# Substitutions in a minibinder against Cpp4

The target is the bacterial protein Cpp4.

Target sequence: MRTEYKHNPPIPYSLHDMRVKKIIIQDQTIALEFEDGYEKLTEPFEQVEGNITIEGVDFDCTCVMLQSKWGNYGKFNGEKLELEHFIKRYKNYSFEIVNELYGYNQVLYSGYLSILETEDLVQMDISIYFTGKIIYDTKE

Starting binder sequence: MTELEMIADLVLRLADDNDPNYHWLALRDGRRIDIYVSDYEDHYIFEFIDEDGNVDELIVEKQ

Predicted starting complex, target first:
Amino acid sequence: MRTEYKHNPPIPYSLHDMRVKKIIIQDQTIALEFEDGYEKLTEPFEQVEGNITIEGVDFDCTCVMLQSKWGNYGKFNGEKLELEHFIKRYKNYSFEIVNELYGYNQVLYSGYLSILETEDLVQMDISIYFTGKIIYDTKE
Amino acid sequence: MTELEMIADLVLRLADDNDPNYHWLALRDGRRIDIYVSDYEDHYIFEFIDEDGNVDELIVEKQ
């Protein structure tokens, strides 16, 4: 017997190939600041400037995973960080989102972290456990 | 590593300590892939189901 997932958020925008320039923690929220916003999934289909706020975050169940340059796909070989530690360690970067994976009270943004000062490219996942909403804040 | 194998790996990472029985992948055009996981003693079976009902299957051995 399959149980229907009841906590699917509507996805009004696509984050594919969009770049996060800054992640901010404030109380129980995460703000993702985008370089160039994201793409509308309603007509007219166009890229709009905007950011994301995620509410009701459990930071003990939220993390960043940075895959080692020497690891391979299929096995995690790298560093797992609390989000606060990631924010403290990395200041000048561009995180390109490639995949958006959703679960019950969870989202994973997977992609590539470009570290501007070293020009390194690192595979990165942000796993977020949240009981609130994902809010898309567009400049309209 | 195939794209499906990469997605299965992400599902397992997202599940952390919990049963990874159902997730979904948002596609660029706003469509979705439903992902169901069956957890067996020595492997997982992933089913990837698109909105047209096409099913892809992947077997992942447990380490």

All structures and binding outcomes here are computed rather than measured.

## 1. I7D and L14N

Introducing I7D and L14N into the binder greatly decreases its predicted affinity, and no reliable pose emerges. In the starting helix, Leu14 rests against the target's Leu101, Gln106 and Leu108, while Ile7 only grazes target Asn99. Polar side chains probably suit this largely hydrophobic patch poorly, though the two effects cannot be separated.

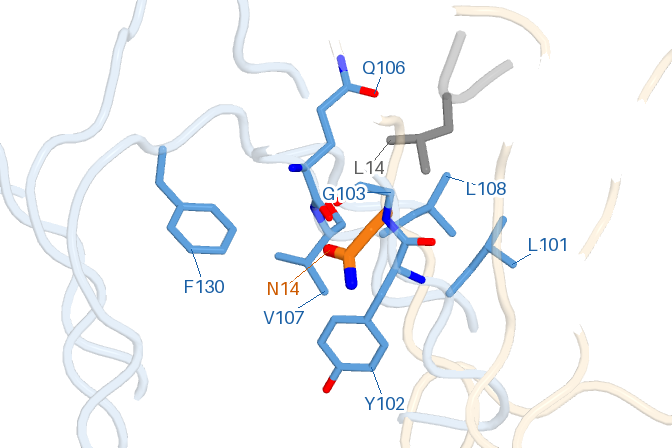
L14N, laid onto the earlier pose near target Leu101, Gln106 and Leu108, with the old side chain gray, the new one orange and target residues blue. In every panel, a dashed line is a polar contact in that particular model; only those that persist from model to model count as bonds in the text.

## 2. L10Q and R32G

The verdict on L10Q with R32G is reduced predicted binding. The binder's Leu10 lies against target Asn99 and Ser110, and glutamine hydrogen-bonds to both, but binder Arg13 loses its hydrogen bond to target Gln67. Gly32 gives up a faint contact with target Asn8. The new polar bonds may not repay the cost of shedding water.

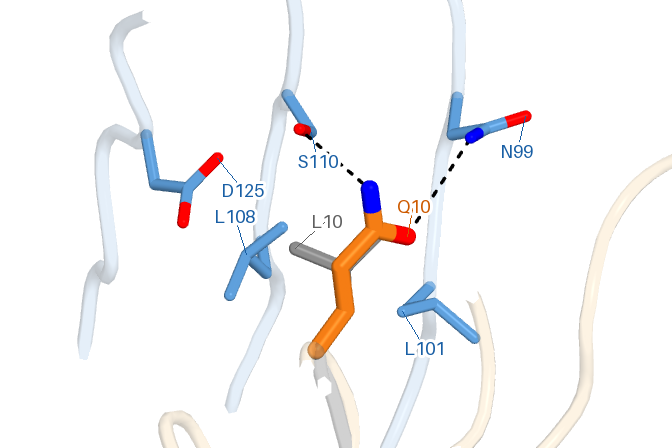
L10Q beside target Asn99, Leu101 and Ser110.

## 3. M1N and Y36E

If M1N and Y36E are made, the binder is expected to bind about equally well. Asn1 drops the contact that Met1 makes with target Tyr73, and neither side chain at binder position 36 engages the target consistently. The N-terminal contact appears dispensable.

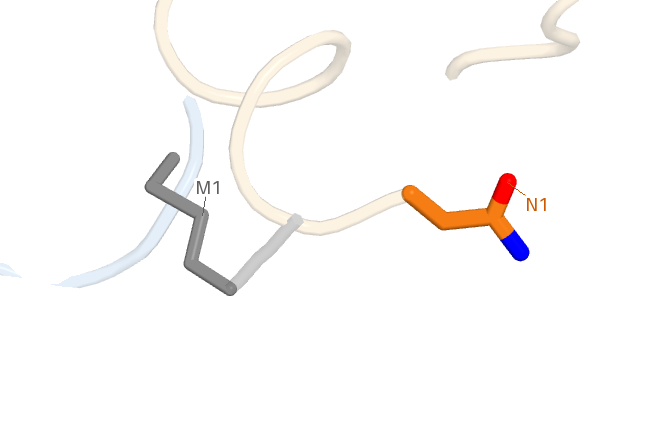
M1N, with the old binder laid onto the new pose and no target residue near enough to draw.

## 4. A26D and Y36N

Following A26D and Y36N, the modelled complex is far less stable and has no dependable pose. Ala26, in the binder's first strand, pairs its backbone with target Glu100 and sits against Glu100 and Tyr102. Since glutamate is tolerated at binder position 36, Asp26 is the likelier cause: it favors strands poorly and would put a negative charge beside Glu100.

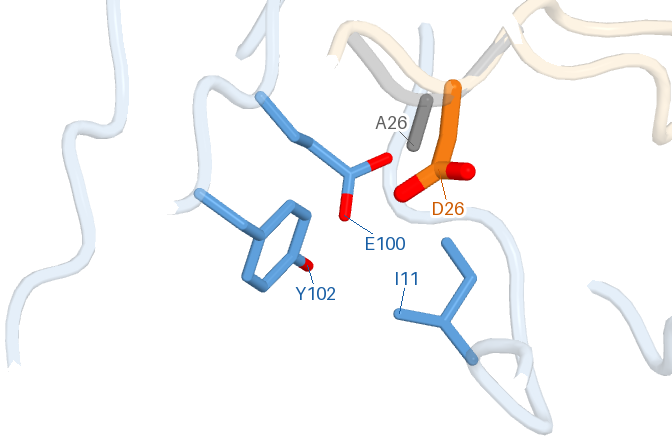
A26D near target Ile11, Glu100 and Tyr102.

## 5. R13L, A26Q, L27S and R28N

Introducing R13L, A26Q, L27S and R28N decreases predicted affinity. Leu13 cannot reproduce Arg13's salt bridge to target Asp125 or its hydrogen bond to Gln67. Asn28 hydrogen-bonds to target His16 but forfeits Arg28's salt bridge to target Asp17. Gln26 keeps the backbone pairing with target Glu100, and Ser27 loses a marginal contact. The lost charge pairs may contribute, but neither is isolated.

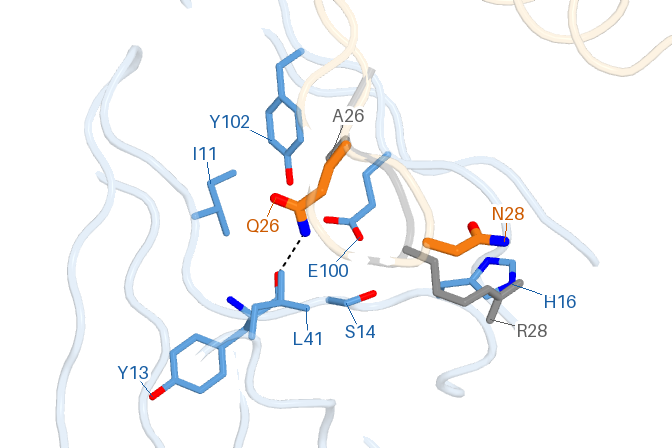
A26Q and R28N near target Tyr13, His16, Glu100 and Tyr102.

## 6. E3I, Y22E, L25K and R32V

The verdict on E3I, Y22E, L25K and R32V is sharply reduced predicted binding, with no trustworthy pose. Of the original residues, only Leu25 makes substantial contact, against target Asn99 and Leu101. Burying a lysine charge there is plausibly costly, although the other substitutions could also disturb docking or the binder's fold.

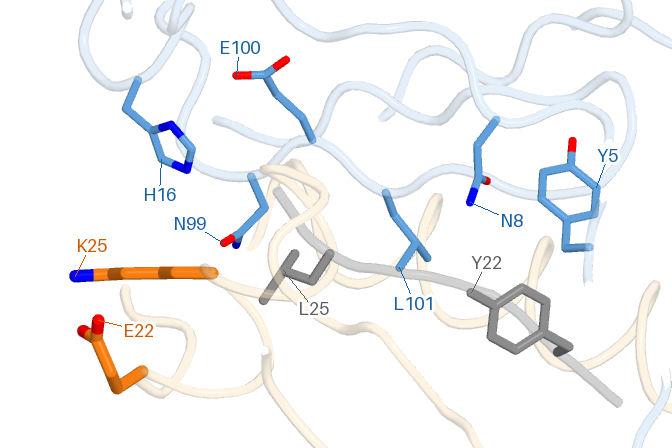
L25K and Y22E, laid onto the earlier pose near target Tyr5, Asn8, Asn99 and Leu101.

## 7. V11G and L27M

If V11G and L27M are made, the binder is predicted to bind worse. Glycine removes most of Val11's contact with target Leu101 and may loosen the helix. The pose shifts: Met27 now pairs its backbone with target Glu100, and binder Leu25 with target Tyr102, partners previously held by the binder's Ala26 and Trp24. The strand seems to have slipped out of register.

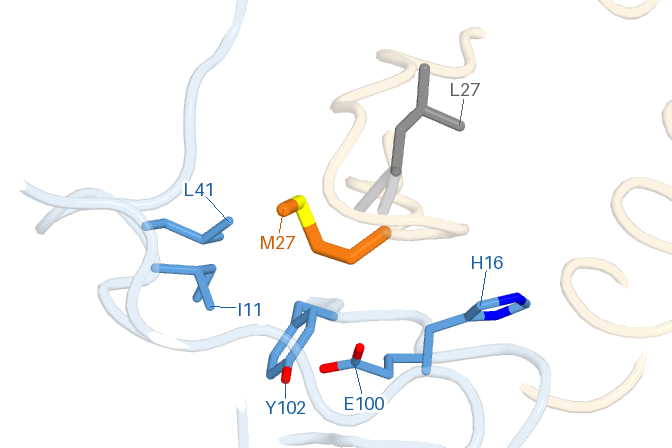
L27M among target Ile11, Glu100 and Tyr102.

## 8. R13V and R28K

Following R13V and R28K, the modelled complex is about equally stable. Lys28 preserves Arg28's loop contacts with target Ser14, His16 and Asp17, including the salt bridge. Val13 still touches target Met65 but gives up the polar bonds to Gln67 and Asp125, which suggests that those bonds are not essential.

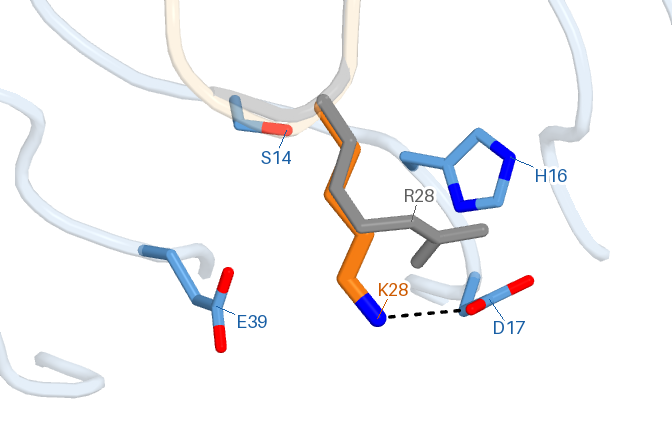
R28K beside target Ser14, His16 and Asp17.

## 9. V11I and I59V

Introducing V11I and I59V increases predicted affinity, and this mutant becomes the best design so far. Like valine, the binder's Ile11 meets target Leu101, and its extra carbon may fill the space better. Binder position 59 stays off the interface, though an effect through the fold is possible. The helix also resettles, with Leu10 reaching target Asp125, Arg13 reaching target Phe76, and Leu14 leaving target Leu101 and Gln106.

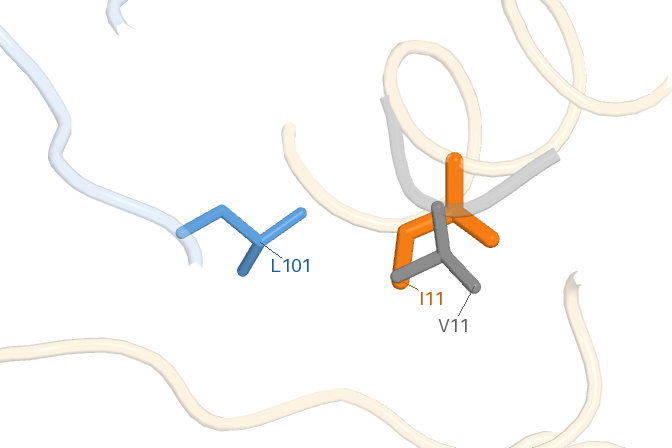
V11I beside target Leu101.

## 10. M1V, I11L, L25V and G30R

The verdict on M1V, I11L, L25V and G30R is reduced predicted binding against the best design so far. Val1 and Leu11 keep their contacts with target Tyr73 and Leu101, respectively, and Arg30 adds a salt bridge to target Glu39. However, the pose shifts, and Val25 leaves target Leu101 to pair with the backbone of Tyr102. An extra salt bridge apparently does not compensate for a displaced strand.

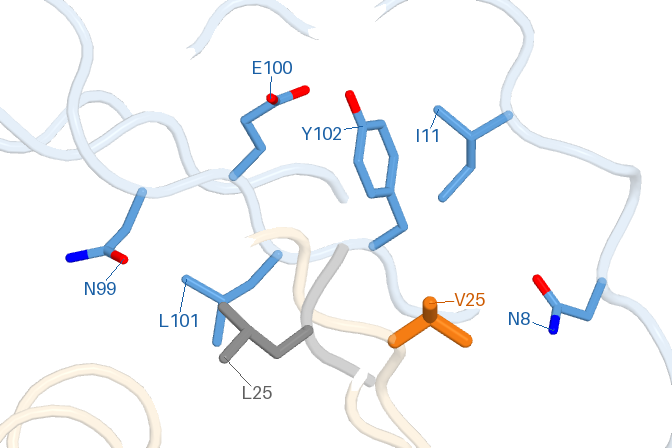
L25V near target Ile11, Leu101 and Tyr102.

## 11. R13I and L25I

If R13I and L25I are made, the binder is expected to bind worse. Ile13 keeps contact with target Phe76 but loses Gln67 and the Asp125 salt bridge, while binder Leu10 withdraws from target Leu108 and Ser110. Ile25 still meets target Leu101. Because the mutant with Val13 tolerates losing the same salt bridge, altered packing may matter more here than charge.

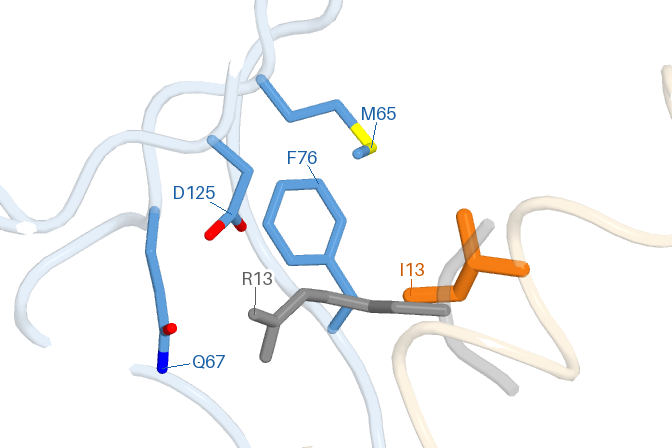
R13I near target Gln67, Phe76 and Asp125.

## 12. D19M, H23F, L25Y and R28K

Following D19M, H23F, L25Y and R28K, the modelled complex is more stable, making this mutant the best design so far. Tyr25 retains leucine's contact with target Leu101 and adds packing and a hydrogen bond with Asn99, so it suits a surface that is part hydrophobic and part polar. Phe23 stays against target Leu101 but drops histidine's contact with Tyr102 and hydrogen bond to Gln106. Lys28 keeps the salt bridge to target Asp17, and Met19 makes no lasting contact. The aromatic residues are plausible contributors, but neither is tested alone.

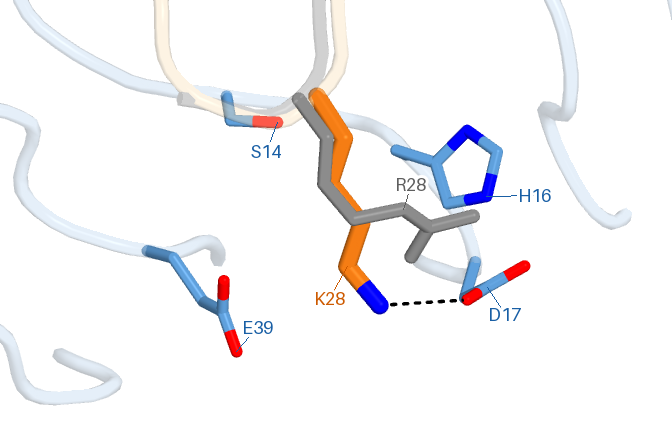
R28K with target Ser14, His16, Asp17 and Glu39.

## 13. M6F and L12P

Introducing M6F and L12P greatly decreases predicted affinity relative to the best design so far. Phe6 touches target Asn99 just as methionine does, whereas Pro12 loses leucine's contact with target Gly74. The binder's Met1 and Glu5 also release target Tyr73. Proline lacks the backbone NH that a helix needs, so a distorted helix is the likeliest explanation.

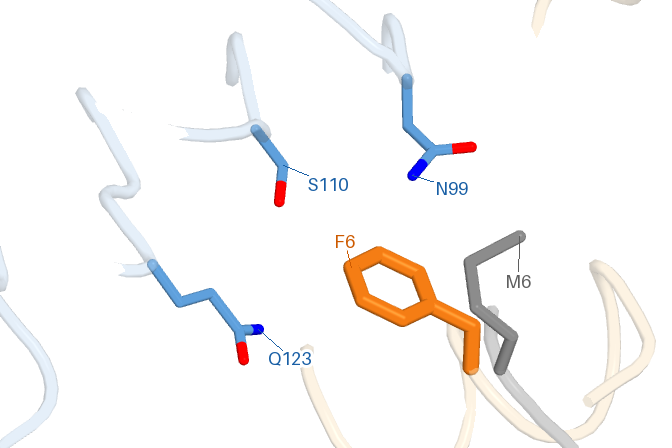
M6F near target Asn99, Ser110 and Gln123.

## 14. I7T, Y22K, R32H and Q63D

The verdict on I7T, Y22K, R32H and Q63D is greatly reduced predicted binding. Lys22 loses tyrosine's contact with target Tyr5, Thr7 no longer brushes target Leu101, and Asp63 leaves target Lys75. His32 replaces a hydrogen bond to target Asn8 with a contact to Pro9, and removes a positive charge near target Lys6. The helix again detaches from target Tyr73. These scattered losses do not identify a single cause.

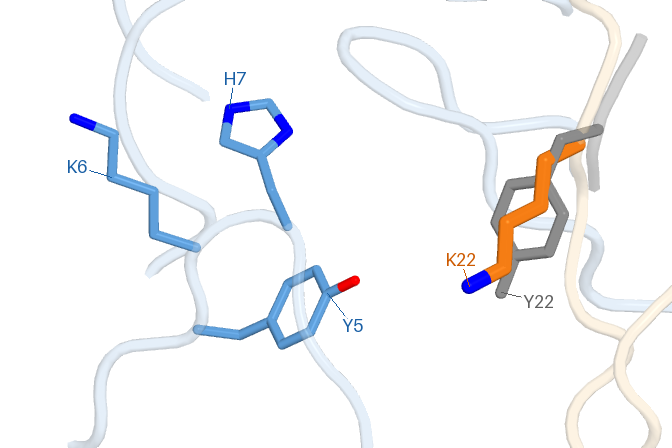
Y22K near target Tyr5, Lys6 and His7.

## 15. L10I, R13Y, Y22R and D34S

If L10I, R13Y, Y22R and D34S are made, the binder is predicted to bind far worse. Ile10 moves from target Asn99 to Leu108, and Tyr13 spreads over target Met65, Gln67 and Phe76 without the Asp125 salt bridge. Arg22 loses target Tyr5, while binder position 34 remains out of contact. The binder's Ile11 also leaves target Leu101. Every charged replacement of Tyr22 accompanies a large predicted loss, hinting that its ring matters.

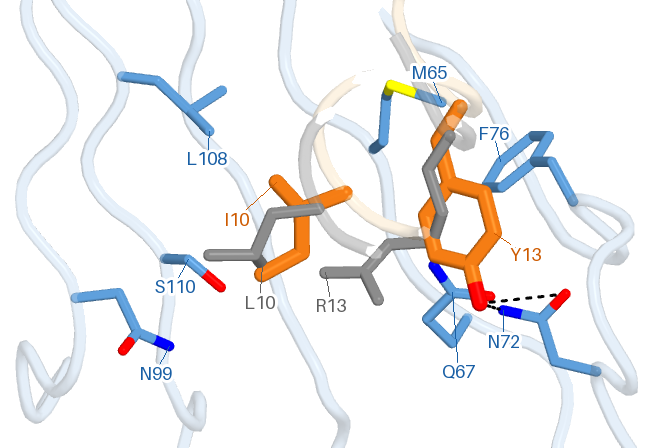
R13Y and L10I near target Met65, Gln67, Phe76 and Leu108.

## 16. L10I and N21Q

Following L10I and N21Q, the modelled complex is about as stable as the best design so far, which is retained. Ile10 touches target Asn99, Leu108 and Ser110, although binder Leu14 gives up Leu108. Gln21 loses only a faint contact with target Tyr5. Isoleucine therefore seems acceptable at binder position 10, pointing to the other substitutions for the previous mutant's decline.

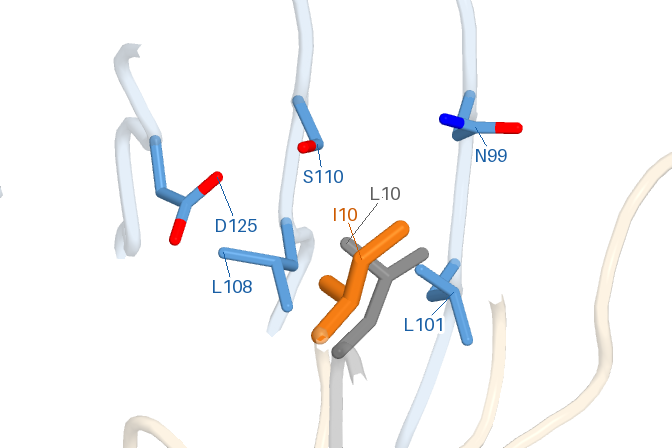
L10I among target Asn99, Leu108 and Ser110.

## What Cpp4 wants from a binder

The best design overall is mutant 12, which carries V11I, D19M, H23F, L25Y, R28K and I59V. It is predicted to bind far better than the starting design, with a confidently modelled interface.

Final binder sequence: MTELEMIADLILRLADDNMPNYFWYALKDGRRIDIYVSDYEDHYIFEFIDEDGNVDELVVEKQ

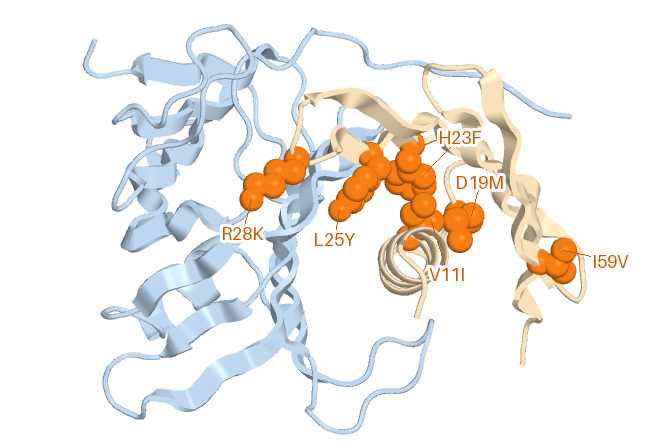
The final complex, with the target pale blue, the binder pale orange and the side chains that differ from the start as orange spheres.

The predictions favor a binder strand held in register along the target's strand, with Trp24 pairing with target Tyr102 and Ala26 with target Glu100. They also favor hydrophobic cover for target Leu101, supplied by the binder's Ile11, Phe23 and Tyr25, the last of which also hydrogen-bonds to target Asn99.

On the binder's helix, they favor leucine or isoleucine at position 10 and leucine at 14, facing target Asn99 and Leu108. Binder Arg13 pairs with target Asp125 and is worth keeping, although valine is tolerated in one mutant. At the edges, the models support tyrosine at binder position 22 against target Tyr5, and lysine or arginine at 28 beside target Asp17.

The predictions disfavor proline or glycine within the helix, polar replacements at binder positions 7, 10 and 14, and charges at 22, 25 and 26. New hydrogen bonds or salt bridges do not by themselves improve predicted binding, and both mutants that displace the strand fare worse. Every mutant combines substitutions, so these preferences for individual positions remain inferences.